Scientist: The target is a polyketide cyclase from Burkholderiales.

Target sequence: MTVHEAVVVSQTIDASADAVYAFASRMENLPLWASGLAAGIEQRHGHWFASSPMGQVQVAMAPANAFGVMDHDVTLPDGTTVHNAFRVTPCGDGCLLTFVVLRLEGVSQQSFEADVAHVRRDLETLKLKVGRASR

Starting minibinder sequence: SRARRRRRFRQFQRNLFDWVRNVGREKGLDPATVERILAAARGIRDPERLFREVLREFYRRLGVSEEAFEEFLRGQQRLLNPVLLLIQ

A model of the two together, with the target as the first chain:
């Protein structure tokens, strides 16, 4: 049994949870803020794929829901699947994004910290895309 | 095993090289230039170093700023980490 070390990255946004969910839950919008997918994402036969230097990856988002759940699975070319817990919830007059970063077995502390920093920057980009200017 | 790790490294290298060839073609980069980039990297046995050095030179030849390259590289880390675990 393996339980991974984890860091929760959070980001407040001065927009409603519903508005942020509407933007961030759309697969077409991922390249606008998720820097690892900036080269794009495309849909084929109801499934979403991104080309990457490590091969083609598949991204499967949780079904549309009323709870701010944007959890998604990333499936690597060898079939390995990484689950990302990604949520938006009300927070005062705005909302709070949370993203769980897991330290997979064998990942160095330095690599894990870089992963956390990358997610933090992506959430900041998302905030800029949907913040007060988008209300 | 060592055989499994070597097979996974070759797949990683193949995926990286194929990606560089495909994107280079789409962006109009001379195929001979692409092959020179890849040939210069064939001796690199550390997978993370291989990844970084190939992509750095490739993006330089595409005229991508160092800042944009570093941003792209940071975005790849989340996907790179699990792949590296398979090669070790």
């Amino acid at each position: 049994m393996t339980v991974h070390e984890a860091v929760v990255v959070s980001q407040t946004i001065d927009a409603s949870a519903d508005a942020v969910y509407a933007f961030a839950s759309r697969m077409e919008n991922l390249p606008l803020w998720a820097s690892g997918l900036a080269a794009g994402i495309e849909q084929r036969h109801g499934h979403w794929f991104a080309s990457s230097p490590m091969g083609q990856v598949q991204v499967a988002m949780a079904p549309a829901n009323a709870f701010g759940v944007m959890d998604h699975d990333v499936t690597l070319p060898d079939g390995t699947t990484v689950h990302n817990a990604f949520r938006v919830t009300p927070c005062g007059d705005g909302c709070l994004l949370t993203f769980v970063v897991l330290r997979l077995e064998g990942v160095s502390q330095q690599s894990f910290e870089a992963d956390v920093a990358h997610v933090r920057r992506d959430l900041e980009t998302l905030k800029l895309k949907v913040g007060r200017a988008s209300r | 095993s060592r055989a499994r790790r070597r097979r996974r490294f070759r797949q990683f290298q193949r995926n990286l090289f194929d990606w560089v060839r495909n994107v280079g073609r789409e962006k109009g980069l001379d195929p001979a230039t692409v092959e020179r980039i890849l040939a210069a990297a064939r001796g690199i046995r550390d997978p993370e170093r291989l990844f970084r050095e190939v992509l750095r030179e490739f993006y330089r030849r595409l005229g991508v700023s160092e800042e944009a390259f570093e941003e792209f590289l940071r975005g790849q880390q989340r996907l790179l980490n699990p792949v590296l675990l398979l090669i070790q």

Every structure and binding outcome here is a computational prediction, not a measurement.

The binder's Phe51 rests against target Pro53 and Met54. What is the expected outcome of glutamine in place of Phe51?

Colleague: Probably much weaker binding. The variant cannot be placed reliably on the target. A polar amide is likely a poor substitute for an aromatic ring against these two nonpolar residues. The starting design remains our reference, the best design so far.

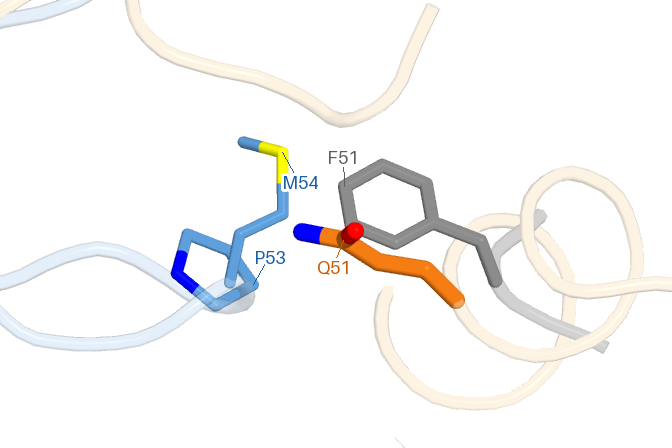
Glutamine in place of Phe51, overlaid on the reference pose by target Pro53 and Met54, with the old side chain gray, the new one orange and target residues blue. The close-ups each come from a single predicted structure, whose polar contacts are dashed; the text goes by what most predictions agree on, which may be fewer bonds.

Scientist: Binder Leu55 touches target Pro53, and binder Val83 touches target Met54 and Leu76. Will the target be bound less tightly with methionine in place of Leu55 and phenylalanine in place of Val83?

Colleague: Yes, far less tightly in the prediction, and no dependable complex emerges. The larger ring may crowd the interface, though either mutation could be responsible.

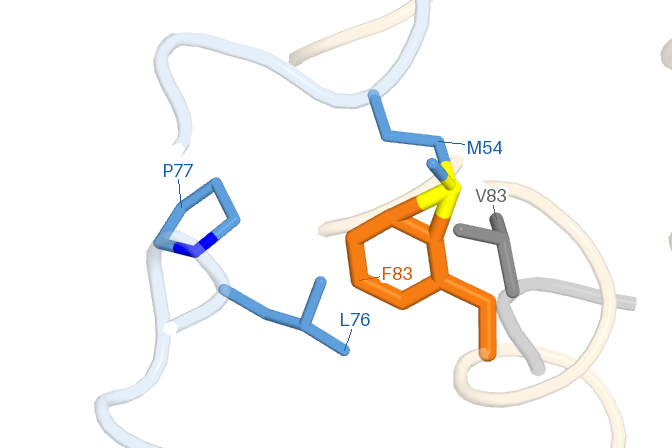
Phenylalanine in place of Val83, with target Met54, Leu76 and Pro77.

Scientist: Binder Gln77 grazes target Ala114 and Asp115, while binder Pro82 lies against target Leu76 and Val82. Do arginine in place of Gln77 and alanine in place of Pro82 favour or disfavour binding?

Colleague: They strongly favour predicted binding, and this variant becomes the reference. Arg77 lies along target Ser111, Ala114 and Asp115, while Ala82 just brushes target Thr80 and Val82. Binder Arg78 also gains a salt bridge to target Asp115. Extra positive charge may suit that aspartate, and removing proline may steady the binder's fourth helix, but the two effects cannot be separated.

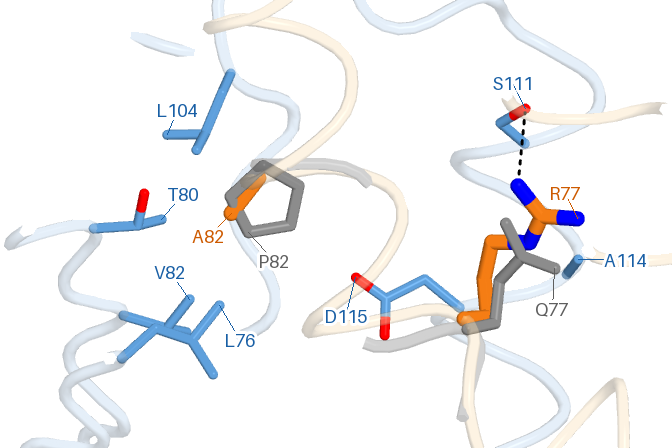
Arginine in place of Gln77 and alanine in place of Pro82, with target residues including Leu76, Val82, Ser111 and Asp115.

Scientist: Binder Asn15 contacts target Met54 and Gly55, with a hydrogen bond to the Met54 backbone. Does lysine in place of Asn15, with leucine in place of that new Arg77, cost us anything?

Colleague: Yes, much of the predicted binding is lost, and the binder's placement becomes uncertain. Leucine removes a charge near target Asp115, and lysine adds one beside uncharged residues. Either might hurt.

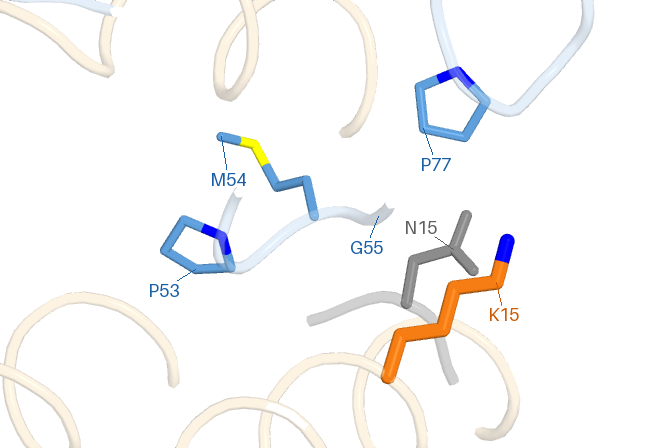
Lysine in place of Asn15, with target Pro53, Met54, Gly55 and Pro77.

Scientist: Trp19, in the binder's first helix, covers target Ser51, Ser52 and Pro53 and hydrogen-bonds to Ser51. Would a variant with tyrosine in place of Trp19 be preferred over the reference?

Colleague: No, the reference is predicted to bind better. Tyrosine still meets target Ser52 and Pro53 but loses Ser51, and the salt bridge from binder Arg8 to target Asp78 disappears. Tryptophan's broader ring probably covers this stretch better.

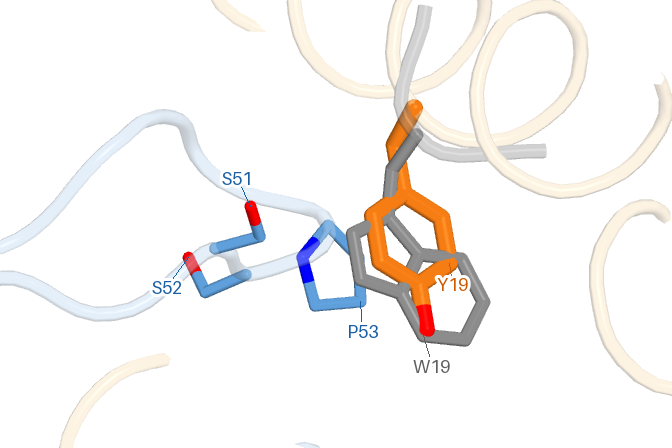
Tyrosine in place of Trp19, with target Ser51, Ser52 and Pro53.

Scientist: Binder Gln76 touches target Pro53, and binder Leu79 touches target Met54 and Val74. Tell me plainly whether tyrosine in place of Gln76 with methionine in place of Leu79 helps or harms.

Colleague: It harms predicted binding. Tyr76 spreads over target Ser52, Pro53 and Met54, and Met79 meets target Met54, Val57 and Leu76. However, binder Arg8 and Glu71 lose their contacts with target Asp78 and Arg121. Fitting the new side chains may shift the binder at the expense of other sites.

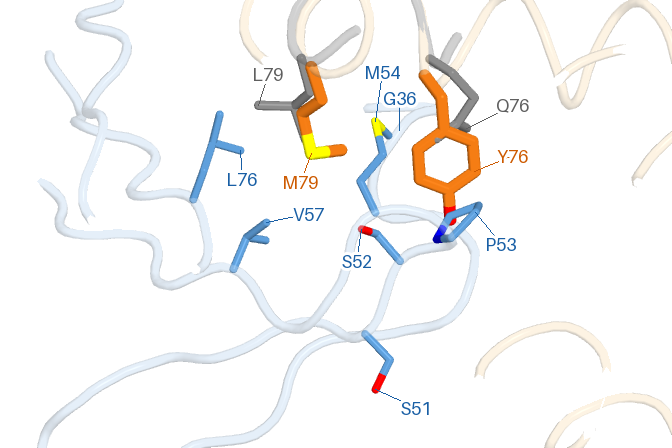
Tyrosine in place of Gln76 and methionine in place of Leu79, with target residues including Pro53, Met54, Val57 and Leu76.

Scientist: In the reference, Arg8 pairs with target Asp78 and Asn15 bonds to the backbone of target Met54. What should we expect from histidine in place of both Arg8 and Asn15?

Colleague: Probably improved binding, so this is the new reference. His8 only skims target Asp78, while His15 rests on target Met54 and Gly55 and reaches Pro77. Both the salt bridge and the hydrogen bond are gone. The ring's wider contact at position 15 may compensate, though neither mutation is tested alone.

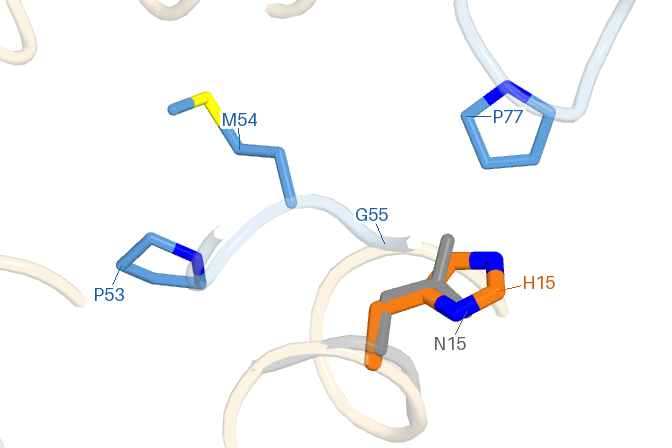
Histidine in place of Asn15, with target Pro53, Met54, Gly55 and Pro77.

Scientist: Binder Trp19 still covers target Ser51 to Pro53, and binder Leu86 lightly touches target Asp78 and Thr80. Will binding be looser with isoleucine in place of Trp19 and arginine in place of Leu86?

Colleague: Yes, it is predicted to be much looser, with no trustworthy bound arrangement. Given the tyrosine result, losing the broad ring is a plausible cause, although arginine may contribute.

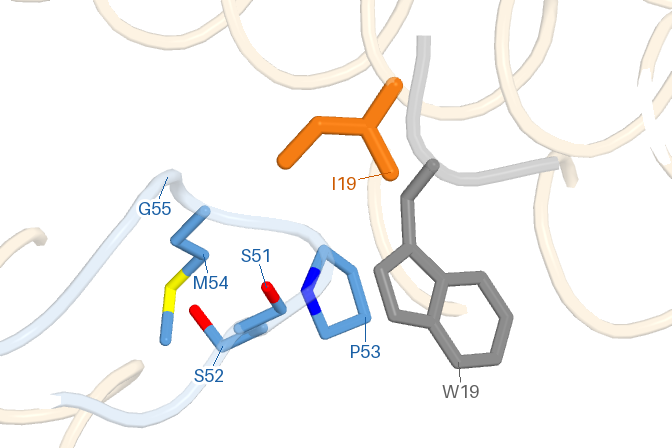
Isoleucine in place of Trp19, with target Ser51 through Gly55.

Scientist: Binder Phe12 leans on target Met54, and binder Gly75 sits just within reach of target Ser35, Gly36 and His118. Comment on whether tyrosine in place of Phe12 with glutamine in place of Gly75 favours binding.

Colleague: The pair strongly disfavours modelled binding, leaving the complex too uncertain to read. The hydroxyl may be buried without a partner, or glutamine may not fit where glycine does.

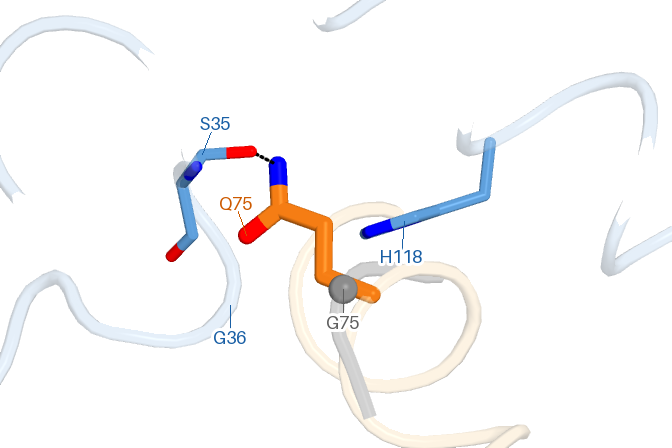
Glutamine in place of Gly75, with target Ser35, Gly36 and His118.

Scientist: Binder Asn81 touches target Val107 and hydrogen-bonds to the backbone of target Ser111. Binder Ala82 brushes target Leu76, Thr80 and Val82. Is there a cost to glutamate in place of Asn81 and methionine in place of Ala82?

Colleague: Yes, a large predicted loss. Glu81 hydrogen-bonds to target Ser111 but leaves Val107, and Met82 presses on target Leu76 and Val82. Meanwhile binder Arg77 loses its packing against target Asp115, and binder Arg78 leaves target Phe99. The added bulk or negative charge may unsettle these arginines.

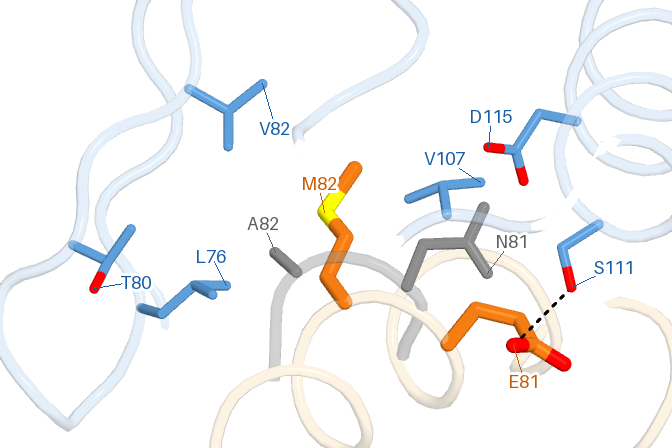
Glutamate in place of Asn81 and methionine in place of Ala82, with target residues including Leu76, Val82, Val107 and Ser111.

Scientist: Binder Arg74 lies against the like-charged target Arg121, and binder Leu79 sits among target Met54, Val74 and Leu76. Would we prefer histidine in place of Arg74 and arginine in place of Leu79?

Colleague: No, the reference is expected to bind far better. The variant finds no convincing position. I suspect the cost of burying arginine's charge in a hydrophobic patch, but the histidine could matter too.

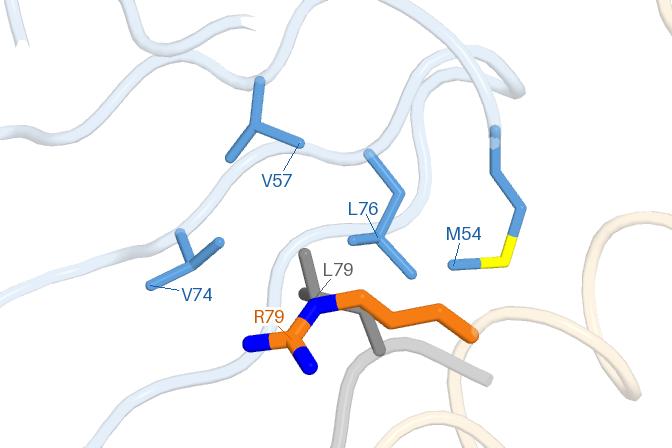
Arginine in place of Leu79, with target Met54, Val57, Val74 and Leu76.

Scientist: Binder Phe51 contacts target Pro53 and Met54, and binder Gly75 grazes target Ser35, Gly36 and His118. Plainly, do leucine in place of Phe51 and isoleucine in place of Gly75 help or harm?

Colleague: They harm predicted binding greatly, and no reliable interface forms. Leucine may cover too little, or branched isoleucine may need too much room. Both ideas fit the earlier variants at these positions.

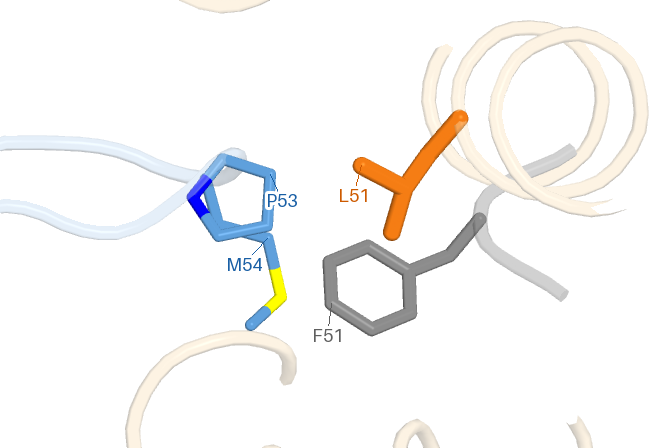
Leucine in place of Phe51, with target Pro53 and Met54.

Scientist: Binder His15 rests on target Met54, Gly55 and Pro77. What is the expected outcome of leucine in place of His15?

Colleague: Probably diminished binding. Leucine touches the same residues, so the contacts don't explain the drop.

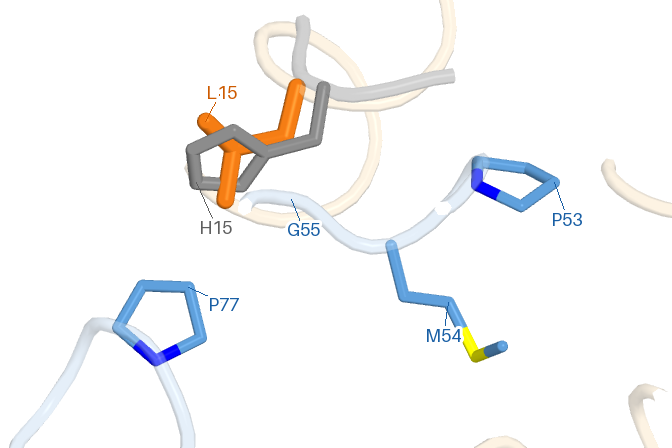
Leucine in place of His15, with target Pro53, Met54, Gly55 and Pro77.

Scientist: Binder Glu71 forms a salt bridge with target Arg121. Binder Arg78 forms one with target Asp115, hydrogen-bonds to target Asn84 and touches target Phe99, His118 and Val119. Will the target be held less tightly with lysine in place of Glu71 and valine in place of Arg78?

Colleague: Yes, far less tightly as modelled, with no well-defined complex. Lysine presumably turns attraction into repulsion, while short, uncharged valine cannot make arginine's polar bonds. Their shares of the loss are unknown.

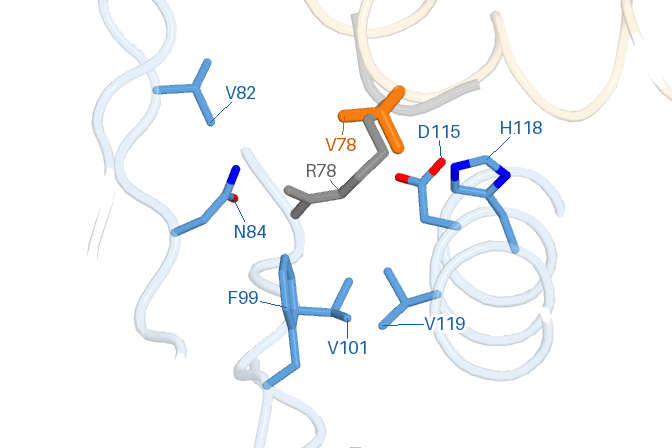
Valine in place of Arg78, with target residues including Asn84, Phe99, Asp115 and His118.

Scientist: Return to binder His15, against target Met54, Gly55 and Pro77. Does arginine in place of His15 favour or disfavour binding?

Colleague: It strongly disfavours predicted binding. Arginine keeps those neighbours, but binder Arg78 loses its salt bridge to target Asp115, and binder Asn81 its bond to the backbone of target Ser111. A long, charged side chain here may displace the binder, which would also fit the variant with lysine at this position.

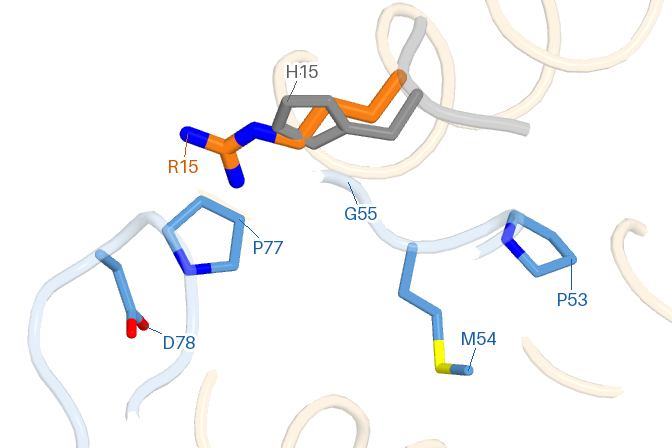
Arginine in place of His15, with target Pro53, Met54, Gly55, Pro77 and Asp78.

Scientist: Binder Glu71 and Arg78 pair with target Arg121 and Asp115, respectively. Do aspartate in place of Glu71 and proline in place of Arg78 cost us anything?

Colleague: Yes, computed binding falls sharply. Asp71 keeps its salt bridge, but Pro78 merely touches target Asp115 and His118, without arginine's polar bonds. Proline can also distort a helix, making it the likelier cause, though it is not tested alone.

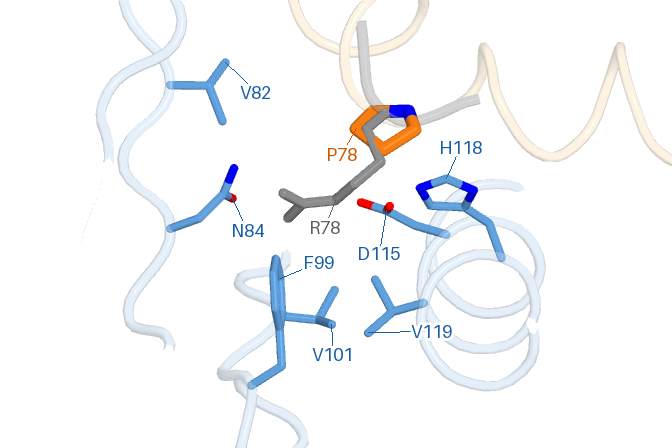
Proline in place of Arg78, with target residues including Asn84, Phe99, Asp115 and His118.

Scientist: Binder Arg74 adjoins target Arg121, and binder Leu85 lies on a target loop at Leu104, Gly106 and Val107. Would methionine in place of Arg74 with glutamate in place of Leu85 be preferred?

Colleague: No, the reference has better predicted binding. Met74 touches target His118 and hydrogen-bonds to it through the binder's backbone. Glu85 meets target Leu104 and Glu105, and repulsion between the glutamates may outweigh any relief from separating the arginines.

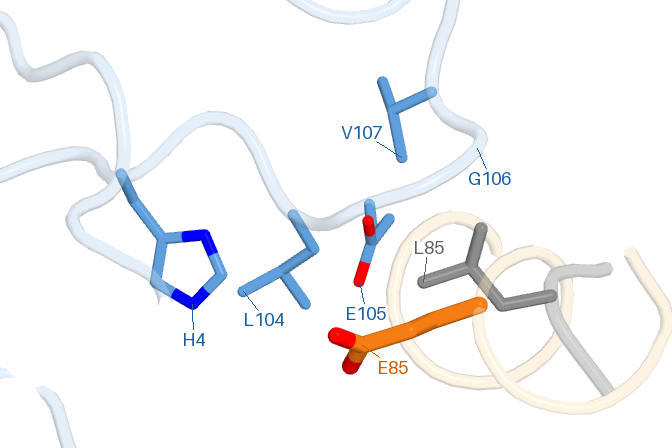
Glutamate in place of Leu85, with target His4 and Leu104 through Val107.

Scientist: With binder Leu85 on that same loop, tell me plainly whether alanine in place of Leu85 helps or harms.

Colleague: It helps predicted binding, and the variant becomes the reference. Ala85 touches only target Leu104. Elsewhere, binder Arg77 gains a hydrogen bond to target Ser111, binder His8 settles against target Asp78, and binder Leu79 trades target Val74 for Val57. A small, neutral, helix-friendly side chain may let the binder seat better.

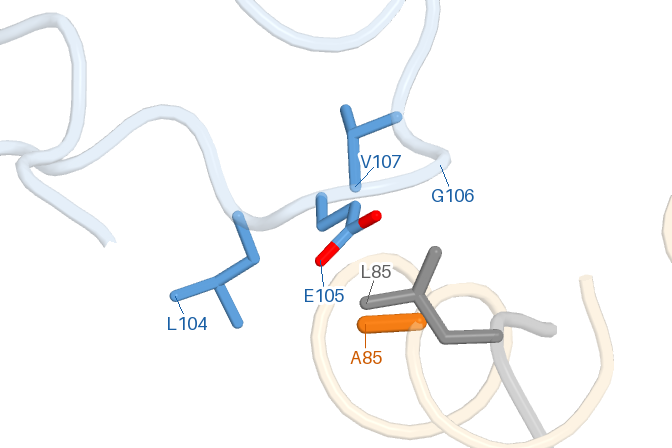
Alanine in place of Leu85, with target Leu104 through Val107.

Scientist: Binder Phe17, in the first helix, has no consistent contact with the target. What do you expect from tyrosine in place of Phe17?

Colleague: Probably about the same binding, so the reference stays. Tyrosine makes no lasting contact either, which likely explains why its hydroxyl matters little.

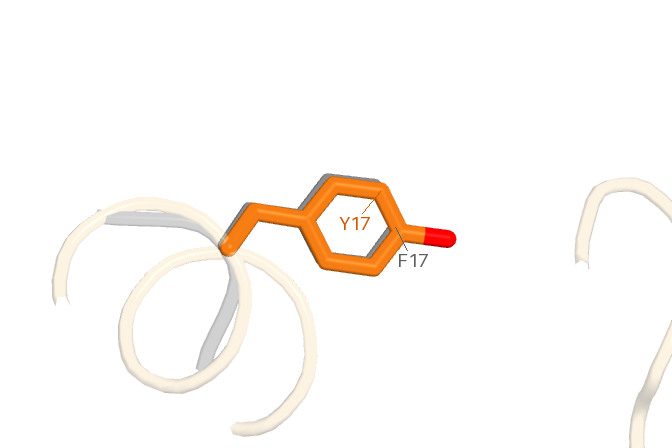
Tyrosine in place of Phe17, with no target residue close enough to draw.

Scientist: Which design is best overall?

Colleague: The one with histidine in place of Arg8 and Asn15, arginine in place of Gln77, and alanine in place of Pro82 and Leu85. It is predicted to bind far better than the start, with a confidently modelled interface.

Final sequence: SRARRRRHFRQFQRHLFDWVRNVGREKGLDPATVERILAAARGIRDPERLFREVLREFYRRLGVSEEAFEEFLRGQRRLLNAVLALIQ

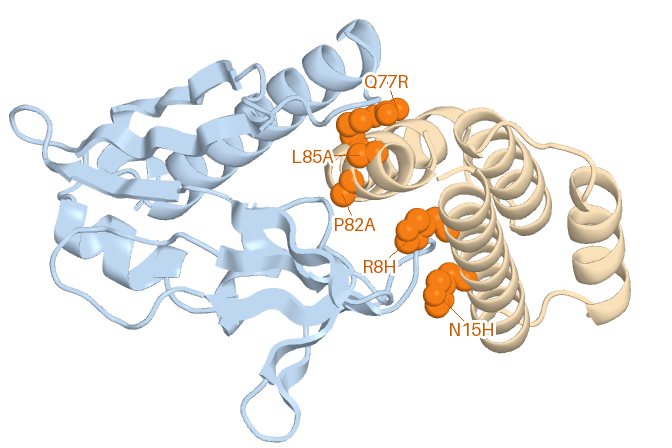
The final complex, with the target pale blue, the binder pale orange and side chains that differ from the start as orange spheres.

Scientist: What does this target want from a binder?

Colleague: The predictions favour a hydrophobic cradle around target Pro53 and Met54, built from binder Phe12, Trp19, Phe51, Leu55, Phe72, Leu79, Leu80 and Val83, with a backbone hydrogen bond from Leu16. Single mutations support keeping the large rings of Trp19 and Phe51, and favour histidine over leucine or arginine at binder position 15.

They also favour complementary charges along the target's helix: binder Arg77 and Arg78 by target Asp115, and binder Glu71 by target Arg121, with binder Asn81 bonding to target Ser111. Alanine is preferred at binder position 85, and small residues seem to suit 75 and 82. Apart from position 85, these preferences come from paired mutations and are less certain.

The predictions argue against shrinking the binder's aromatic anchors or putting a long, charged side chain at position 15. More tentatively, they argue against charge at 79, valine or proline at 78, bulk at 75, 82 or 83, and an acidic side chain beside target Glu105.